The target is a SnoaL-like domain-containing protein from Nocardiaceae.

Target sequence: MDEYASISQFISRAVYGMDHQRADIVLEAWAEDGHFTFNLDGAELRRAEGRETIVGRLSAGWAKPIGTSRHIVTNLWVEEVDDVSAVAVYYLTLASGRAQPPAIRATGCYRDRLVRHGETWRWQERTLELDGPL

Starting binder: EPVFNLDLSDPDDRALHDLIRFIAWSNGLTVEEAERRVYEIFKENAGSSFDDVVWLVFTTFVYR

Backbone model:
């Protein structure tokens, strides 16, 4: 599988894990010492460090009965790739699958640093730049 | 009854203020309704740290 295809496959499966509340899939997607930063309008909104913390934070709201989301990821391009790592840039359209009508809740841009792990990848770092109302 | 009394000169309070407005916008709520829903999360989690509850608010209403 070429580099673009393997990165696209990894990201697609990992966000499927988020949308389907599969903690096992989401845990295996993160490097042990990974970081996840959420920015809003260029300012840091939230940051989590370490795989266990990241997944703990992301999964904490899964018990709430307020519906599910779809992490629709598009426009992927690979900015850098070498023998150990890659940088991927792509858009998020975060949709509510149970809104009436269906609704876009947020848009943003991911910049991921991936590290190789066997025939696949792990997230070493993710930054999501969320778009605000302005 | 009590709602948040945020001090916008405090960075944590400013972040929560901005998050509440983002939630209102992204969920099609008034700011008052978004604040009420966020306040309910804080009430339900009174024993947790401010940071932990803000994370729960974020992952409940924005990044599920």
């Amino acid at each position: 599988m070429d580099e673009y295809a393997s990165i696209s496959q990894f990201i697609s499966r990992a966000v499927y894990g988020m949308d389907h509340q599969r903690a096992d899939i989401v845990l295996e997607a993160w490097a042990e010492d990974g970081h996840f930063t959420f920015n809003l309008d260029g300012a840091e909104l939230r940051r989590a460090e370490g795989r266990e913390t990241i997944v703990g934070r992301l999964s904490a709201g899964w018990a709430k009965p307020i519906g599910t989301s779809r992490h629709i990821v598009t426009n992927l391009w690979v900015e850098e790739v070498d023998d150990v790592s890659a940088v991927a840039v792509y858009y998020l359209t975060l949709a509510s699958g149970r809104a009436q009508p269906p609704a876009i809740r947020a848009t943003g841009c991911y910049r991921d640093r991936l590290v190789r792990h066997g025939e696949t990848w792990r997230w070493q770092e993710r930054t999501l730049e969320l778009d605000g109302p302005l | 009854e009590p709602v948040f009394n945020l001090d916008l000169s405090d960075p944590d309070d400013r972040a929560l203020h901005d998050l509440i407005r983002f939630i209102a916008w992204s969920n099609g709520l008034t700011v008052e309704e978004a604040e009420r829903r966020v306040y309910e999360i804080f009430k339900e989690n009174a024993g947790s740290s401010f940071d932990d509850v803000v994370w729960l608010v974020f992952t409940t209403f924005v990044y599920r």

All structures and effects here are computed, so each verdict comes from a predicted interface and not from an experiment.

The first variant replaces Y with W at binder position 63, and the predicted effect is negative. The tyrosine, in the binder's C-terminal loop, sits among target F36, F38, L58, H71 and L128 and hydrogen bonds to H71 and Y110. Tryptophan fills much the same pocket but makes neither bond, which suggests that extra ring surface cannot make up for the hydroxyl.

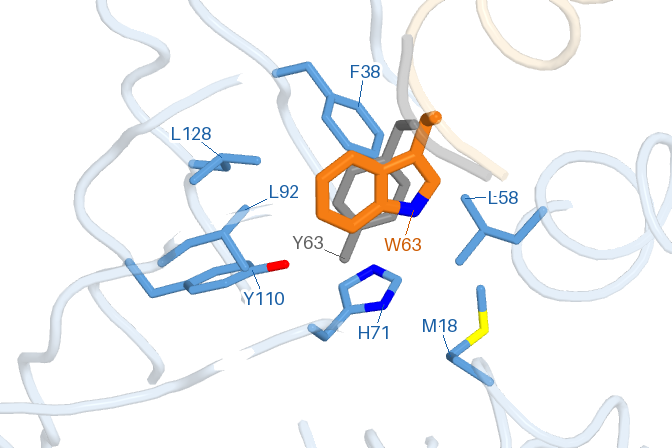
Y to W at position 63, with the old side chain gray, the new one orange, and target residues including F38, H71 and Y110 blue. Throughout, dashed lines are the polar contacts of just the one model drawn; only those that persist from model to model count as bonds in the text.

With D to M at position 18, in the binder's first helix, computed binding goes up. The aspartate has no lasting contact with the target, whereas methionine lies against target L40, A43 and L45. A flexible, nonpolar side chain probably suits this hydrophobic patch better than a short, charged one. This variant becomes the parent, the design on which further replacements are made.

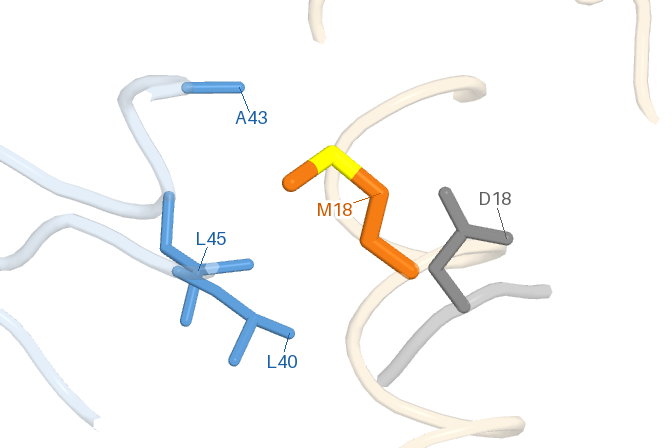
D to M at position 18, beside target L40, A43 and L45.

Combining W to N at position 25, Y to L at position 63 and R to Y at position 64 gives a variant predicted to bind far worse. In the first helix, N25 keeps target P133 but loses G132. L63 gives up the tyrosine's packing and hydrogen bonds. Y64 only brushes the target, where arginine bonded to the backbone of G61, K64 and G67 and rested on I66. This variant alone cannot show which loss matters most.

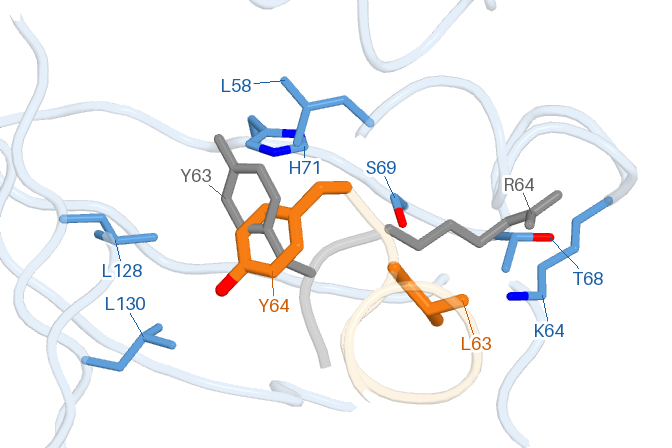
R to Y at position 64 and Y to L at position 63, with target L58, K64, S69 and H71.

Replacing T with N at position 59, in the binder's third helix, sends computed binding down. Threonine only grazes target R57, L58 and G61, while asparagine hydrogen bonds to the backbone of R57 and L58. Those bonds may not repay the cost of stripping water from an amide, and binder Y63 also loses its bond to target H71.

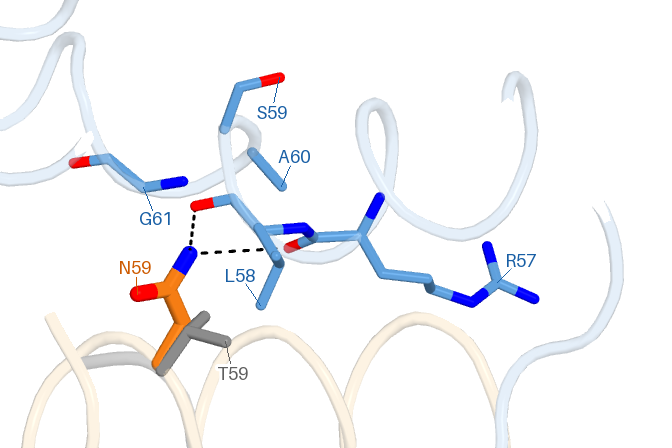
T to N at position 59, along target residues R57 to G61.

After V to Y at position 62, in the same helix, the modelled interface deteriorates sharply. Valine lightly touches target L94, R105 and L130, and tyrosine settles more firmly on L94. Next door, however, binder Y63 loses its bond to target H71 and its contact with L128, and binder R64 leaves target I66. The large ring seems to disturb how the binder's tail is seated.

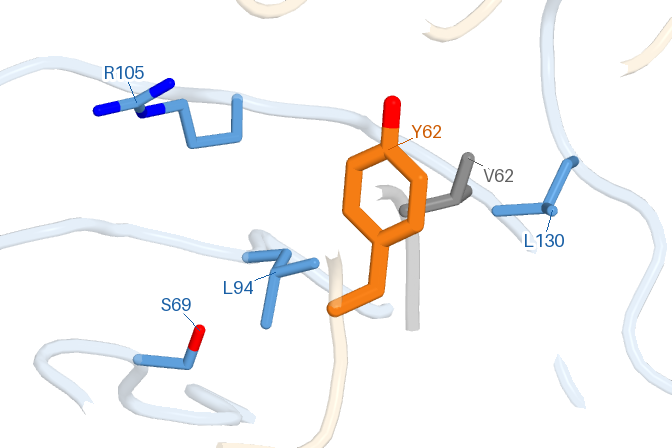
V to Y at position 62, near target S69, L94, R105 and L130.

On its own, Y to L at position 63 has a strongly negative predicted effect. Of the tyrosine's partners, leucine keeps only target F38, and it cannot hydrogen bond to H71 or Y110. Hydrophobicity alone is apparently not enough for this pocket. This replacement could account for much of the drop in the earlier three-part variant.

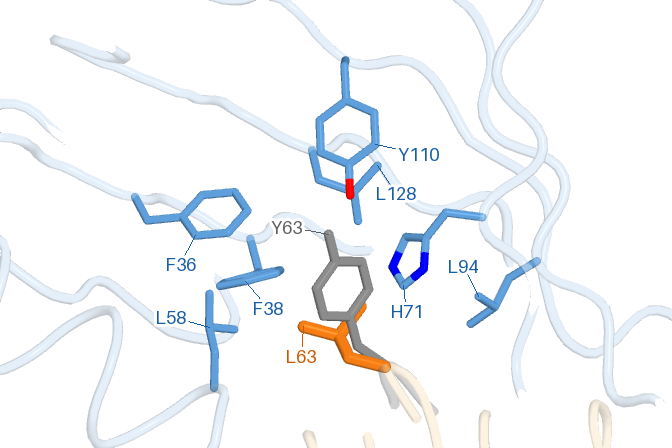
Y to L at position 63, among target F36, F38, H71 and Y110.

Three replacements come together next: F to Y at position 22, W to Y at position 25 and L to Y at position 56. Computed binding stays about level, so the parent is kept. Y22 retains target L40 and G132, adds A106 and bonds to the backbone of D131. Y25 holds target P133 but loses G132, and Y56 reaches G61 as well as A60. Elsewhere, binder Y63 loses its bond to target H71, so gains and losses may cancel.

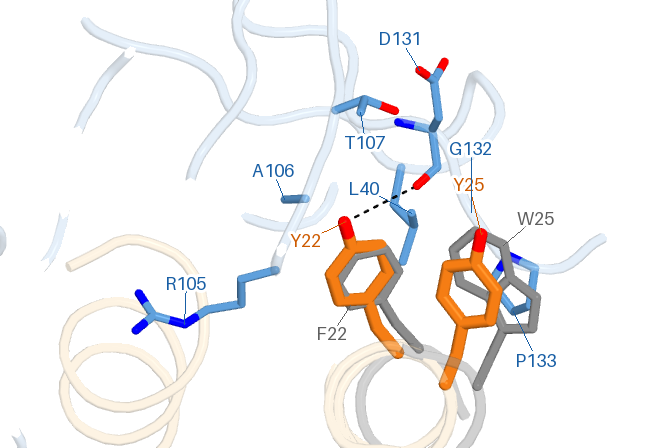
F to Y at position 22 and W to Y at position 25, with target L40, A106, D131, G132 and P133.

The variant with F to W at position 58, in the third helix, is predicted to bind more weakly. Tryptophan keeps the phenylalanine's contacts with target F38, L45 and L130 and adds R46, but binder M18 comes away from L45. Perhaps the larger ring crowds a patch that the first and third helices share.

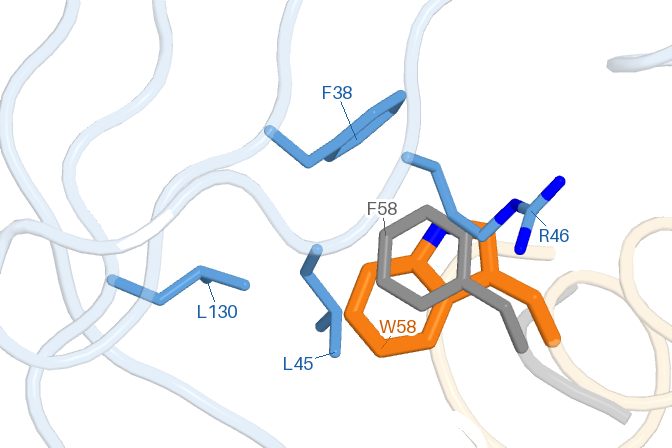
F to W at position 58, against target F38, L45, R46 and L130.

For Y to V at position 63, computed binding goes down steeply. Valine makes a backbone hydrogen bond to target S69 but none of the tyrosine's pocket contacts. The three replacements here fit one reading: losing the hydroxyl costs something, and losing the aromatic ring as well costs much more.

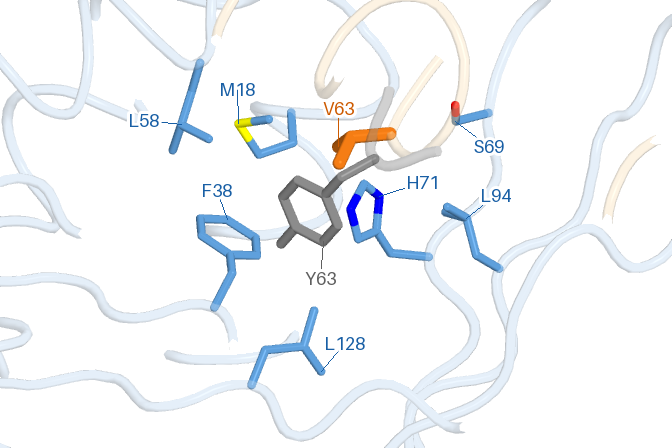
Y to V at position 63, with target F38, L58, S69 and H71.

Changing L to I at position 56, in the third helix, has a negative predicted effect. Leucine rests on target A60, while isoleucine only skims A60, G61 and K64. Binder M18 also loses its hold on target L40, A43 and L45. Branching closer to the backbone may shift how the binder sits, even though the side chain is the same size.

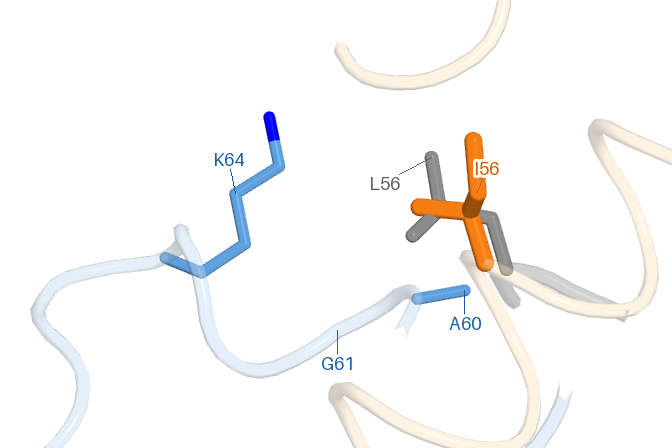
L to I at position 56, near target A60, G61 and K64.

With D to E at position 51, also in the third helix, the binder is predicted to bind worse. Aspartate forms salt bridges with target R46 and R57, and glutamate hardly engages either. Since the charge is unchanged, the extra methylene probably puts the carboxylate in the wrong place.

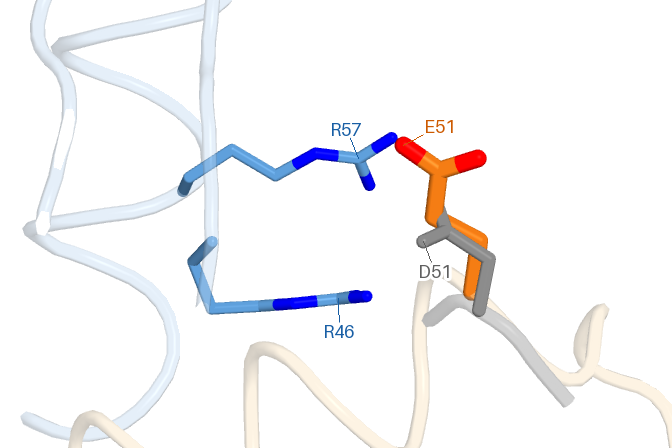
D to E at position 51, with target R46 and R57.

Next is A to V at position 34, in the second helix, and the modelled interface improves. Neither residue is in stable contact with the target, so the contacts do not explain the gain. Better packing within the binder is one possibility. The parent now carries M18 and V34.

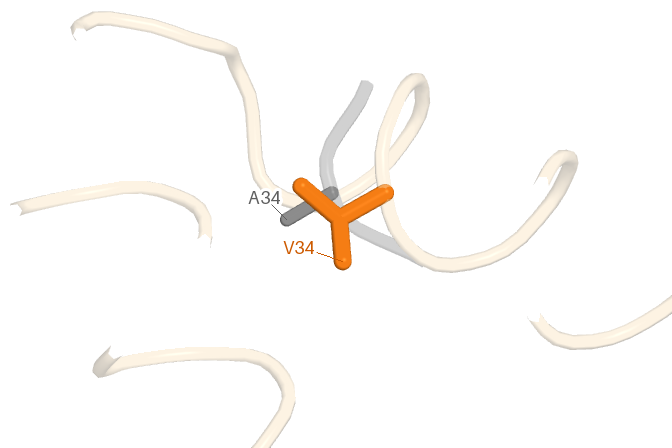
A to V at position 34, with no target residue close enough to draw.

Making N to T at position 27, V to I at position 54 and T to V at position 59 together leaves predicted binding about the same. Position 27, in the first helix, has no steady target partner either way. In the third helix, I54 leans on target R46 as valine did, and V59 turns threonine's glancing contact into packing against A60 and G61. Binder Y63 gains target L92, while binder R64 loses I66. The parent is unchanged.

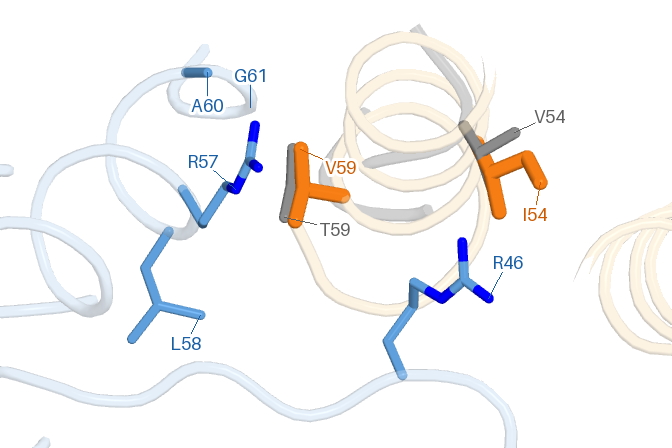
T to V at position 59 and V to I at position 54, with target R46, A60 and G61.

For N to H at position 45, in a binder loop, the predicted effect is roughly neutral. Asparagine has no regular target contact, and histidine just reaches target K64, probably too lightly to matter. The replacement is not carried forward.

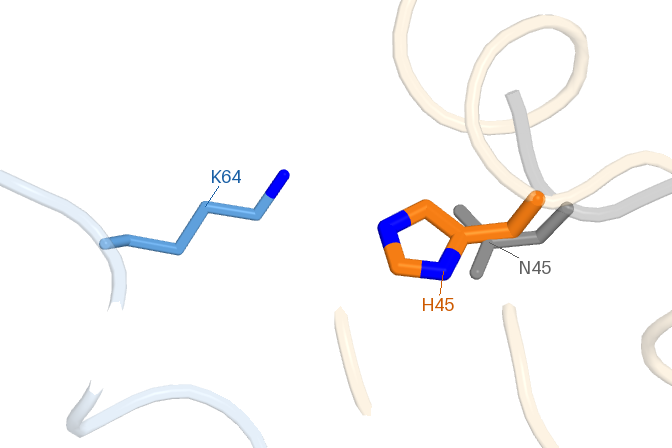
N to H at position 45, near target K64.

When A goes to G at position 15, in the first helix, the modelled interface deteriorates. The alanine methyl touches target L45, and glycine has nothing to put there. Along the same helix, binder D12 loses its salt bridge to target R46, M18 loses A43 and F22 loses G132. Glycine may both remove a contact and loosen the helix.

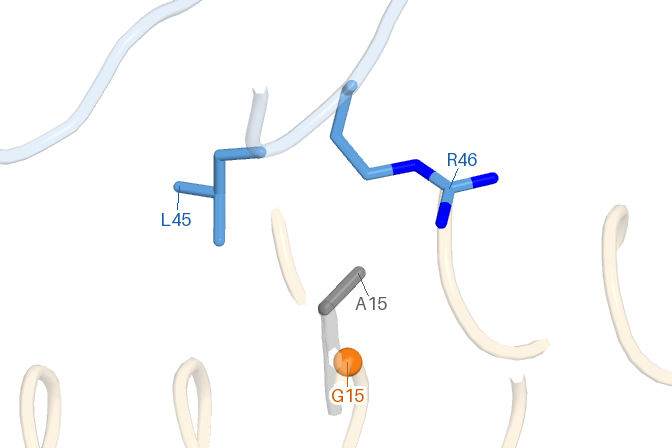
A to G at position 15, beside target L45 and R46.

A variant with V to I at position 54, T to V at position 59 and F to H at position 61, all in the third helix, is predicted to bind more tightly and becomes the parent. Again I54 keeps target R46, V59 settles on A60 and G61, and Y63 gains L92, while binder L56 and R64 lose target A60 and I66, respectively. Position 61 has no stable target contact before or after. The first two replacements were neutral alongside T27, so H61 may help or T27 may have masked a gain. No variant isolates either, and the contacts do not settle it.

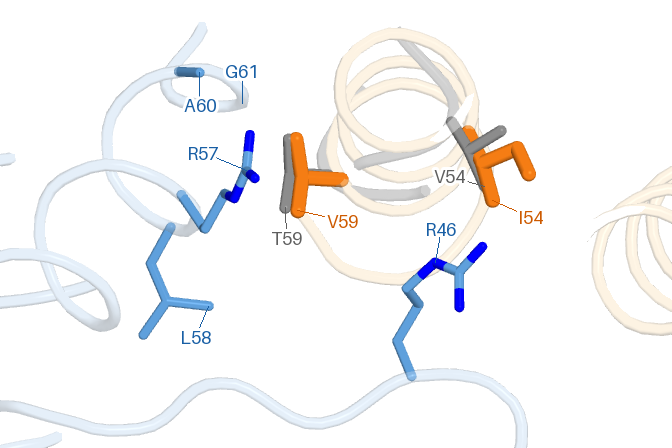
T to V at position 59 and V to I at position 54, with target R46, R57, L58, A60 and G61.

That last variant is the best overall and is predicted to bind far better than the starting binder. It carries D to M at position 18, A to V at position 34, V to I at position 54, T to V at position 59 and F to H at position 61.

Final binder: EPVFNLDLSDPDDRALHMLIRFIAWSNGLTVEEVERRVYEIFKENAGSSFDDVIWLVFVTHVYR

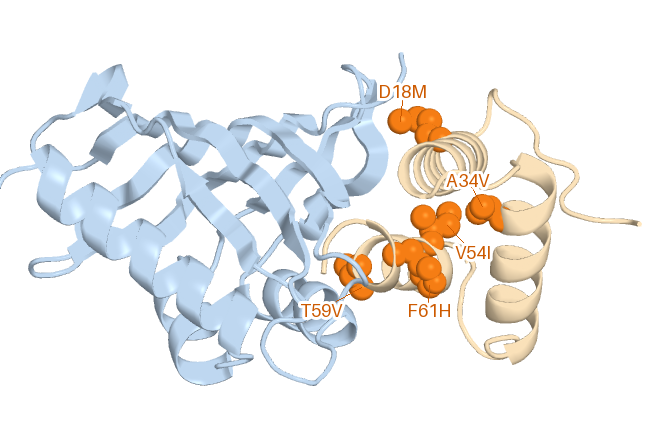
The whole final complex, with the target pale blue, the binder pale orange and the side chains that differ from the start as orange spheres.

Above all, the predictions favor tyrosine at binder position 63, with its ring among target F38, L58 and L128 and hydrogen bonds to H71 and Y110. They also favor a nonpolar face on the first helix: binder A15, M18, L19 and F22 cover the target patch of L40, A43 and L45, and W25 lies over G132 and P133.

In the third helix, phenylalanine is preferred at 58, leucine over isoleucine at 56, and a short acidic side chain at 51 for target R46 and R57. Binder D12 and D52 add salt bridges to those arginines, and W55 spans target F38, R46 and R57, though none of these three was varied. V34 is favored for reasons that remain unclear, and I54, V59 and H61 are supported only as a set.

The predictions argue most strongly against aliphatic residues at 63 and a bulky tyrosine at 62. They also disfavor tryptophan at 58 or 63, glycine at 15, asparagine at 59 and glutamate at 51.